# Fitting a nanobody to tRNA(adenine(34)) deaminase

The starting design is a nanobody modelled against tRNA(adenine(34)) deaminase from Desulfobacterales. Structures and outcomes here are computed, not measured, with each replacement's effect inferred from a predicted complex.

Target: MQQHDRDEAFMGAALGQAEKALEAGEFPVGCVIAAHPEIVASGGRRASSGPAANEIDHAEITALKRLYESRYPGSRRELTMYVTMEPCLMCYGAALIAGIGRIVYAYEDVMGGGTACRLEVLAPLYKNAEIRIIPHVLREQSLALFCRFFSDPQNTYLQGTLLAEYTLCQK

Starting nanobody: QLQLVESGGGLVQAGGSLRLSCTASGSSNYMGWFRQGPGKEREFVAYILRILLITYYADSVKGRFTISRDNAKNTLYLQMNSLKSEDTAVYYCAALSEYRGRSSLVWGKGTRVTVSS

Backbone model:
Amino acid sequence: MQQHDRDEAFMGAALGQAEKALEAGEFPVGCVIAAHPEIVASGGRRASSGPAANEIDHAEITALKRLYESRYPGSRRELTMYVTMEPCLMCYGAALIAGIGRIVYAYEDVMGGGTACRLEVLAPLYKNAEIRIIPHVLREQSLALFCRFFSDPQNTYLQGTLLAEYTLCQK
Amino acid sequence: QLQLVESGGGLVQAGGSLRLSCTASGSSNYMGWFRQGPGKEREFVAYILRILLITYYADSVKGRFTISRDNAKNTLYLQMNSLKSEDTAVYYCAALSEYRGRSSLVWGKGTRVTVSS
């Protein structure tokens, strides 16, 4: 299977996690970490609303925690992290520290995306990181989930932000 | 663990049609079809999401194949029209499964489709 087809198939699985998050009233971000042909870890956005809400329980963080818990025996450099929204700076840093070799994302986060961070001006841990970023795989499919989320008045997370306006202007 | 059972494969003439089914032992937000032709690696065919029913197709099957699902029956379908000899393969159902806090892509045993010229 060509790399492009693999990326589309695994991004589909990340979208499944995002849809599960949407179904639960959460911000619809999903993440899978794969070593073709297997998914070794996954996660969806949690705690985006409610009394226990926080800005740490991103889909990528859950997936990375589960990757560590799985005790994956191979090189983490051979892993690809598929995520339905561009990782924020926190999650990008977590992926770098974990040694993830590739990040593939669907929908750009114009407000909080972190993948444009210039690693070459940072300390050696980041400056010397070898990571590839592949943007906009199944972008329109991910956009549909965010449009559904922001169009629902019951969903208050990030309403009125740059991201919400940017997303809804693309319908 | 989620179990998947494919059915509906067989021999069909080029230009013909065939409908595959996959029954799952539980629900999944991501279900899809993959195929493996003789001497080839397994390749993606199509997927469908559970709630919004968003679909995506490999370029090689767009316009000829239609994926659908019946959530009440936990059943996935693939309608294959205008079949070509290149569609000859073992077709595998796949689903994202969560089991004991772990997520994995689970596969059926496959169903064989042979397209004769």
């Amino acid at each position: 299977m060509q790399q492009h087809d693999r990326d589309e198939a695994f991004m589909g699985a990340a979208l499944g996690q995002a849809e599960k998050a949407l179904e639960a009233g959460e911000f619809p971000v999903g993440c899978v970490i794969a070593a073709h042909p297997e998914i070794v870890a996954s996660g969806g956005r949690r705690a985006s609303s409610g009394p226990a809400a926080n800005e740490i329980d991103h889909a990528e963080i859950t997936a990375l925690k589960r990757l560590y818990e799985s005790r994956y025996p191979g090189s983490r450099r051979e892993l690809t992290m598929y995520v339905t929204m561009e990782p924020c700076l926190m999650c990008y840093g977590a992926a770098l520290i974990a040694g993830i070799g590739r990040i593939v994302y669907a929908y750009e986060d114009v407000m909080g995306g972190g993948t444009a961070c210039r690693l070459e001006v940072l300390a050696p841990l980041y400056k010397n990181a070898e990571i590839r970023i592949i943007p906009h795989v199944l972008r329109e499919q991910s956009l549909a989930l965010f449009c559904r989320f922001f169009s629902d008045p019951q969903n208050t997370y990030l309403q009125g932000t740059l991201l919400a306006e940017y997303t809804l202007c693309q319908k | 663990q989620l179990q998947l059972v494919e059915s509906g494969g067989g021999l069909v003439q080029a230009g013909g049609s065939l409908r595959l089914s996959c029954t799952a032992s539980g629900s999944s937000n991501y279900m899809g079809w993959f195929r493996q032709g003789p001497g080839k690696e397994r390749e993606f065919v199509a997927y469908i999401l559970r709630i919004l029913l968003i679909t995506y197709y490999a370029d090689s099957v767009k316009g000829r194949f239609t994926i659908s699902r019946d959530n009440a029956k936990n059943t996935l379908y693939l309608q294959m029209n205008s079949l070509k000899s290149e569609d000859t393969a073992v077709y595998y159902c796949a689903a994202l499964s969560e089991y004991r806090g772990r997520s994995s892509l689970v596969w059926g045993k496959g169903t064989r489709v042979t397209v004769s010229s």

The nanobody lies along the target helix spanning Asp5 to Glu23. It also reaches a second helix around Gln141 and a strand carrying Ile39 and Ser42. Numbering is sequential along each chain and follows no antibody scheme.

## Step 1: Tyr30Phe

Binder Tyr30 rests against target Gly12 and Ala13 and hydrogen-bonds to the Ala9 backbone. With phenylalanine, predicted affinity increases, making this the working design. The ring keeps its packing without the hydrogen bond, suggesting that the hydroxyl is dispensable.

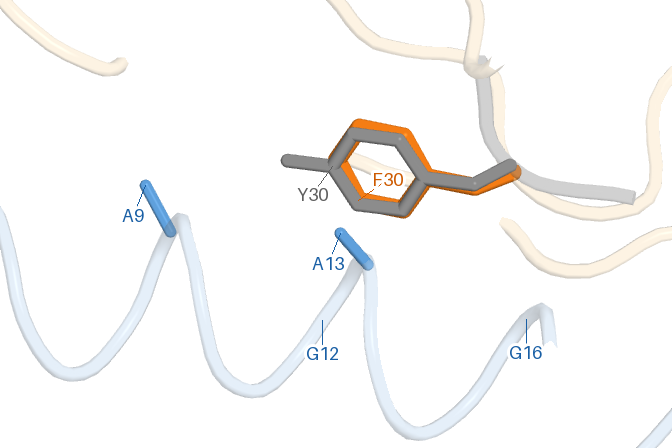
Tyr30Phe, old side chain gray and new orange, with target Ala9, Gly12 and Ala13 in blue. In every panel, a dashed line is a polar contact in that particular model; the text counts only contacts that most of the models share.

## Step 2: Asn29Arg

Binder Asn29 touches target Gly16 and Lys20 and hydrogen-bonds to Glu19. The arginine variant is predicted to bind far worse. It cannot be placed reliably, but a long, positive side chain probably sits badly beside target Lys20.

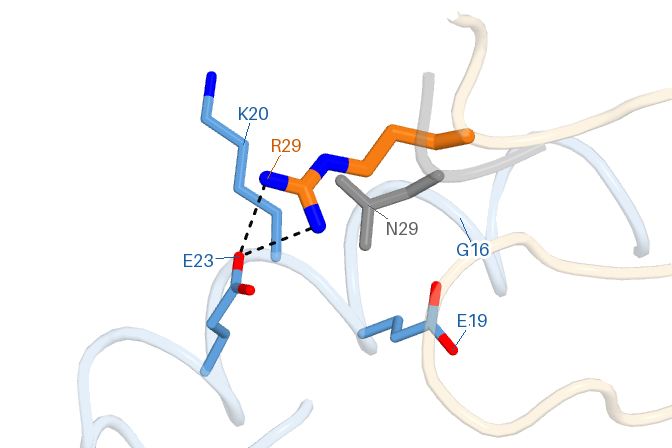
Asn29Arg near target Gly16, Glu19 and Lys20.

## Step 3: Leu49Lys

Binder Leu49 lies against target Leu15 and Glu19. The modelled interaction gets much weaker. The nanobody adopts another pose, where lysine pairs with target Glu86, perhaps because burying a charge at the original site is too costly.

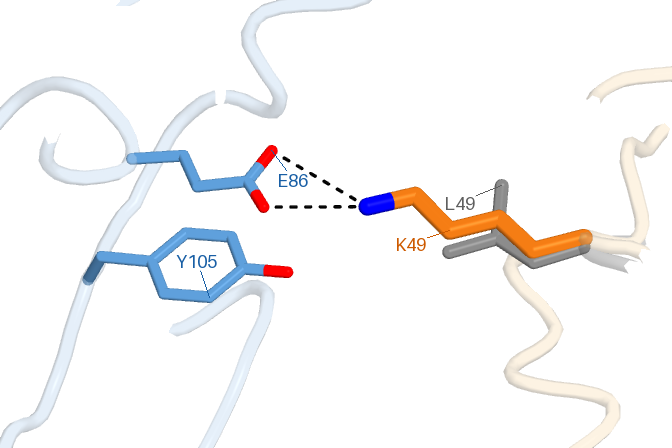
Leu49Lys near target Glu86 and Tyr105, with the old binder laid onto the new pose.

## Step 4: Ile54Phe

Binder Ile54 contacts target Gln141. Predicted binding is stronger with phenylalanine, which is kept. The ring reaches target Leu138 as well as Gln141, so broader coverage probably helps, although contacts also shift elsewhere.

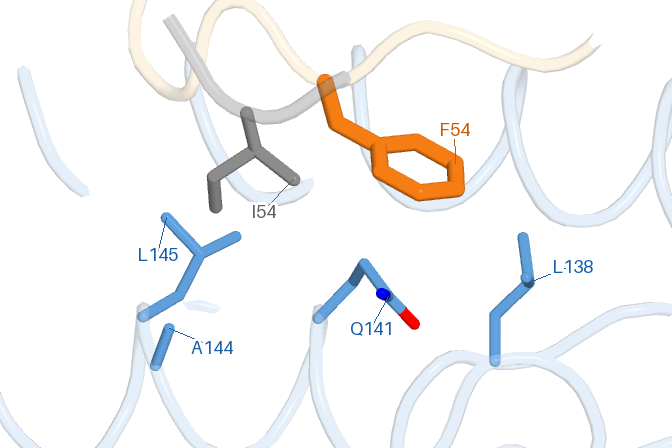
Ile54Phe beside target Leu138, Gln141 and Leu145.

## Step 5: Asn29Asp + Phe30Tyr + Ile51Tyr

Binder Asn29 now meets target Gly16, Glu19, Lys20 and Glu23. Phe30 covers target Gly12 and Ala13, and Ile51 touches target Glu19 and Glu23. The combination is a better predicted binder and becomes the working design.

Asp29 sits against target Gly16 and Lys20, Tyr30 regains its hydrogen bond, and Tyr51 keeps isoleucine's contacts. A negative charge beside Lys20 plausibly helps, but no single replacement can be credited.

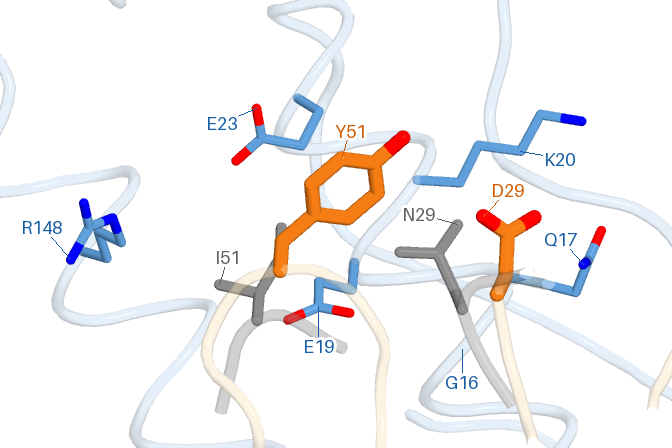
Asn29Asp and Ile51Tyr around target Glu19, Lys20 and Glu23.

## Step 6: Ser97Gly

Binder Ser97 has no consistent contact with the target. Predicted affinity decreases. Glycine makes none either, but neighbouring Glu98 loses its salt bridge to target Lys20 while other contacts appear. A looser loop may be responsible.

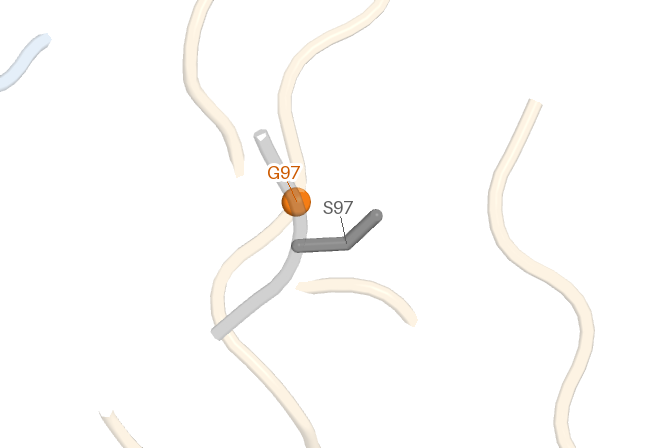
Ser97Gly, with no target residue close enough to draw.

## Step 7: Leu49Asn

In the working design, Leu49 covers target Leu15 and Gly16. Asparagine gives a far poorer predicted binder, with no dependable placement. Together with the lysine result, this suggests that the patch needs a nonpolar partner.

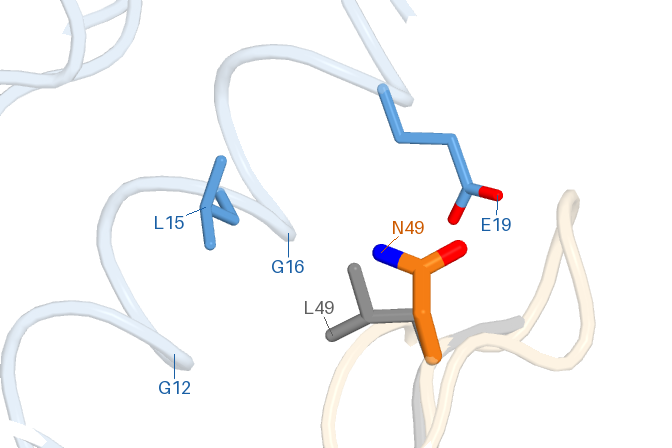
Leu49Asn overlaid on the earlier pose, near target Leu15 and Gly16.

## Step 8: Tyr30Lys + Phe54Arg + Glu98Met

Binder Tyr30 meets target Ala9, Gly12 and Ala13, while Phe54 lies on target Gln141, Ala144 and Leu145. Glu98 bonds to target Gln17 and Lys20. Predicted binding is much weaker, and the pose is uncertain. Trading two rings for charges and removing a salt bridge could each contribute.

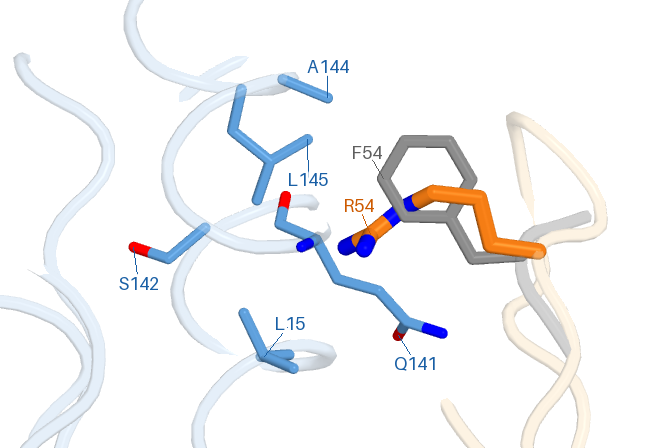
Phe54Arg overlaid on the earlier pose, near target Gln141, Ala144 and Leu145.

## Step 9: Tyr51Arg + Leu105Trp

Binder Tyr51 rests on target Glu19 and Glu23, and Leu105 on target Ile39. Predicted affinity decreases sharply, and no convincing complex emerges. Tryptophan may crowd the strand, or the tyrosine ring may be missed.

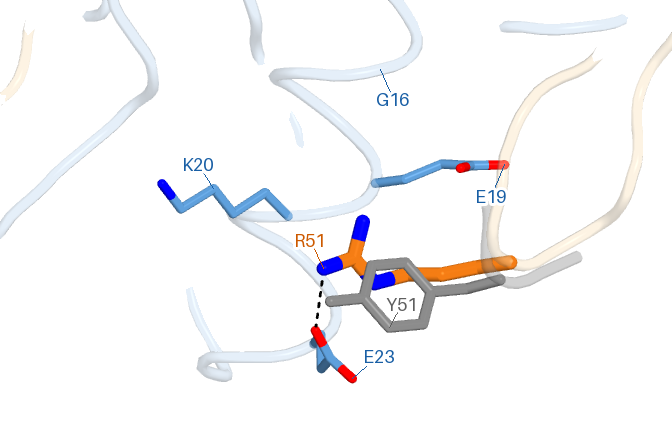
Tyr51Arg near target Glu19, Lys20 and Glu23.

## Step 10: Arg50Glu

Binder Arg50 hydrogen-bonds through its backbone to target Glu19. The modelled interaction gets far weaker. Glu50 loses that bond and only grazes Glu19, probably because the two negative charges repel and displace the loop.

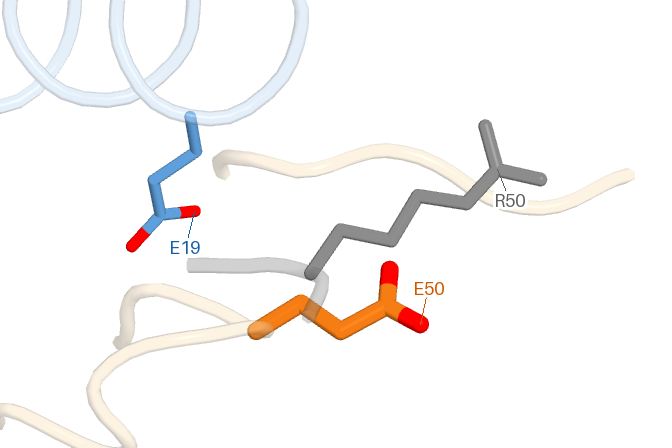
Arg50Glu beside target Glu19.

## Step 11: Ser97Gly + Arg100Glu

Neither binder residue holds a steady contact with the target. The pair is predicted to bind better, and both replacements are carried forward.

The new residues make no lasting contacts either, and the loop loses bonds to target Lys20 and Arg66. Since Ser97Gly alone was unfavorable, Arg100Glu appears to make the difference, at least alongside glycine. The contacts do not explain why.

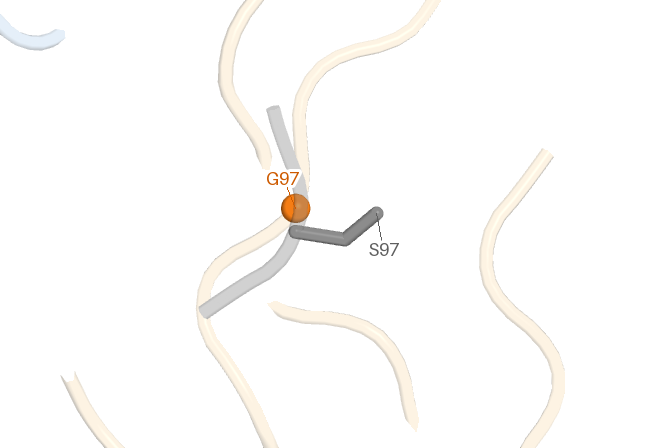
Ser97Gly, with no target residue within drawing range.

## Step 12: Asp29Asn + Leu105Met

Binder Asp29 touches target Gly16 and now forms a salt bridge with Lys20, while Leu105 meets target Ile39. This variant is a much poorer predicted binder. Methionine still reaches Ile39, but asparagine trades the salt bridge for a hydrogen bond to target Glu19. The lost charge pair is a plausible cause, though not isolated.

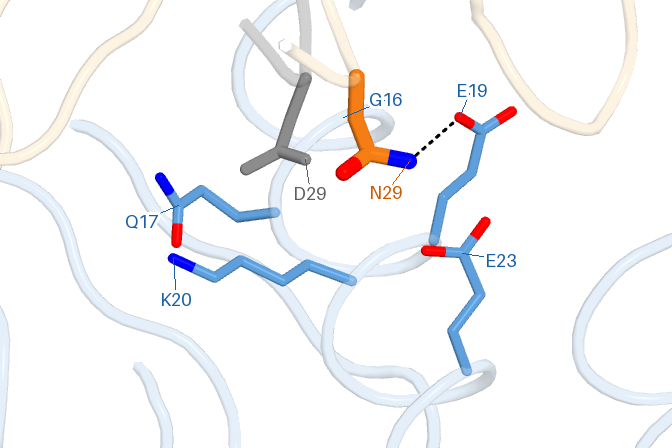
Asp29Asn near target Gly16, Glu19 and Lys20.

## Step 13: Tyr30Trp + Arg102Lys + Ser103Ala

Binder Tyr30 sits over target Ala9, Gly12 and Ala13, Arg102 brushes target Ser70, and Ser103 hydrogen-bonds to target Ser42. Predicted affinity decreases steeply. Tryptophan and lysine preserve the old contacts, whereas alanine loses the Ser42 bond. That loss or the bulkier ring could be responsible.

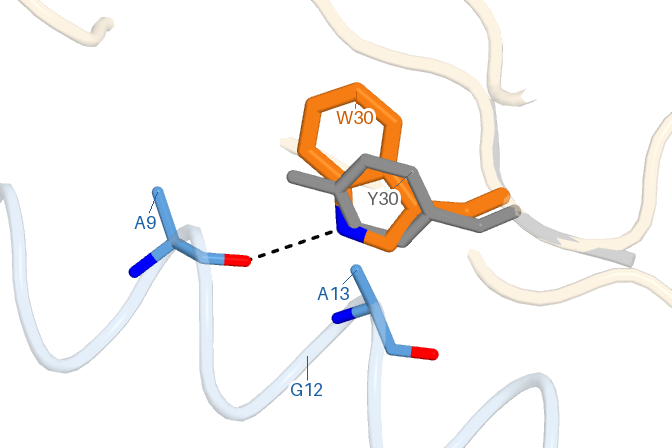
Tyr30Trp over target Ala9, Gly12 and Ala13.

## Step 14: Asp29Asn + Arg102Ile + Ser104Tyr

Binder Asp29 pairs with target Lys20, while Arg102 and Ser104 skim target Ser70 and Ile39, respectively. Predicted binding is weaker. Ile102 gains contact with target Arg66, Tyr104 finds no steady partner, and Asn29 again gives up the salt bridge. The repetition points toward aspartate's value without proving it.

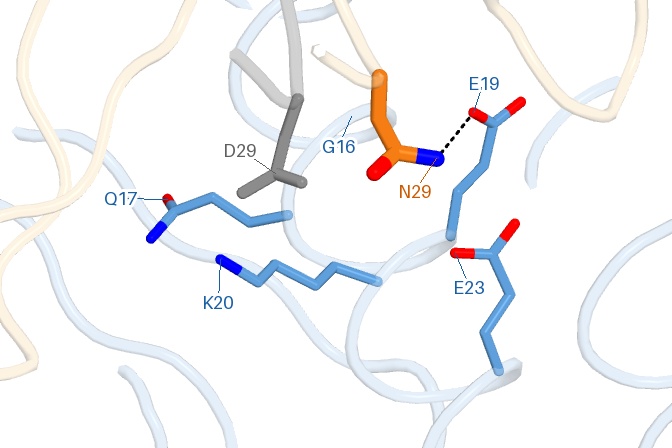
Asp29Asn beside target Glu19, Lys20 and Glu23.

## Step 15: Tyr51Arg + Ser103Val

Binder Tyr51 lies across target Glu19 and Glu23, and Ser103 bonds to target Ser42. The variant is predicted to bind far worse. Arginine gains a salt bridge to Glu23, while valine touches Ser42 without a hydrogen bond. The new charge pair apparently cannot offset losing the ring, the serine hydroxyl or both.

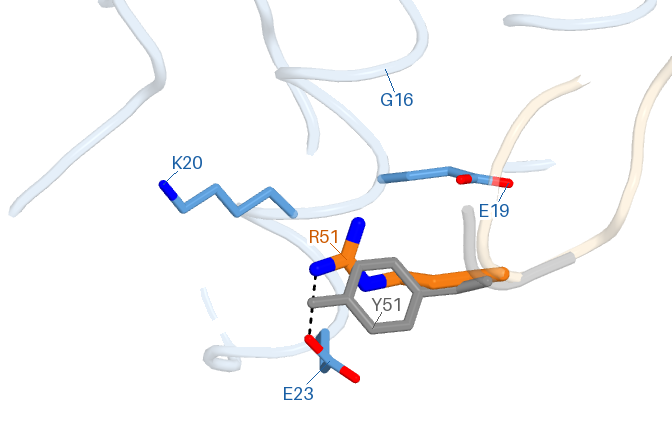
Tyr51Arg alongside target Glu19, Lys20 and Glu23.

## Step 16: Tyr47Ser

Binder Tyr47 spans target Gly12 and Leu138 and hydrogen-bonds to Gln141. With serine, the modelled interaction gets much weaker. None of these contacts persists, probably because serine is too short to bridge the two parts of the site.

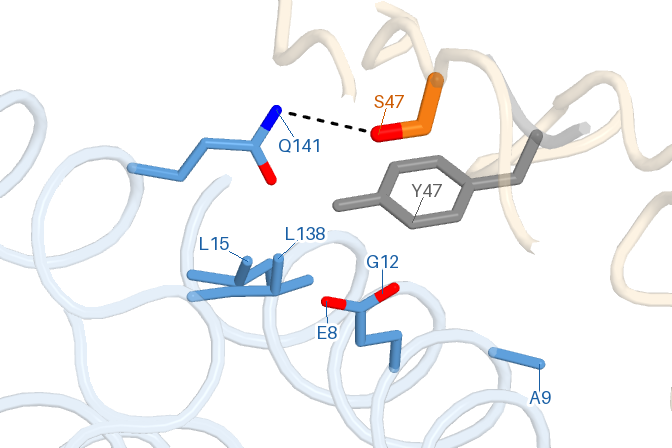
Tyr47Ser among target Gly12, Leu138 and Gln141.

## Step 17: Tyr30Val

Binder Tyr30 covers target Gly12 and Ala13 and bonds to the Ala9 backbone. Predicted affinity decreases greatly, leaving no reliable pose. Short, branched valine probably cannot cover these small helix residues as a flat ring does.

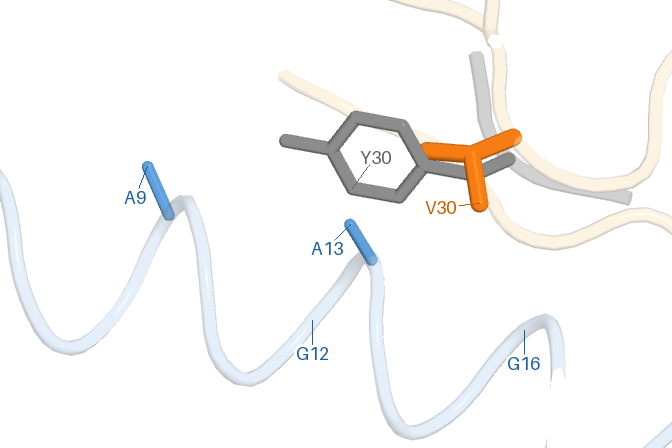
Tyr30Val near target Ala9, Gly12 and Ala13.

## What this target wants

The best design comes from step 11 and carries Asn29Asp + Ile51Tyr + Ile54Phe + Ser97Gly + Arg100Glu. It is predicted to bind far better than the start, with a confidently modelled interface.

Final nanobody: QLQLVESGGGLVQAGGSLRLSCTASGSSDYMGWFRQGPGKEREFVAYILRYLLFTYYADSVKGRFTISRDNAKNTLYLQMNSLKSEDTAVYYCAALGEYEGRSSLVWGKGTRVTVSS

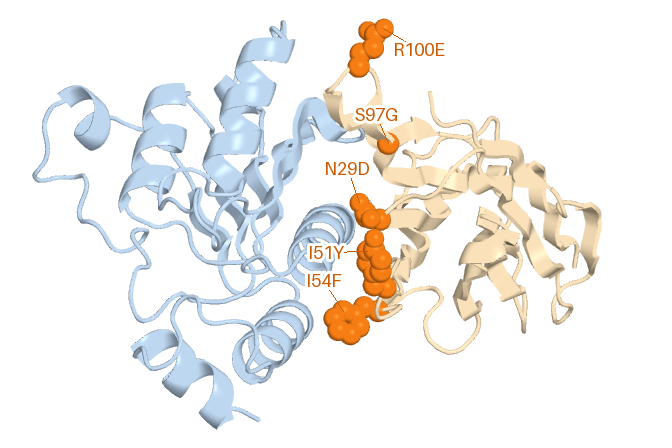
The final complex, target pale blue and binder pale orange, with side chains changed from the start as orange spheres.

The predictions favor aromatic and nonpolar coverage of the target's helices. Binder position 30 suits a ring over target Gly12 and Ala13: the final design has tyrosine, though phenylalanine wins the only direct comparison. Binder Tyr47 bridges toward target Gln141, Leu49 covers target Leu15, and Phe54 lies on the second helix.

Around this core, the favored design pairs Asp29 with target Lys20 and presents the backbone of residues 50 to 52 to target Glu19. It also keeps Tyr51 against target Glu23, Ser103 bonded to target Ser42, and Leu105 on target Ile39. Support for Asp29, Tyr51, Ser103 and Leu105 comes only from combined replacements, and Glu100 is tested only with Gly97.

The predictions disfavor polar or charged side chains at binder position 49, small ones at 30 or 47, arginine at 29, and glutamate at 50.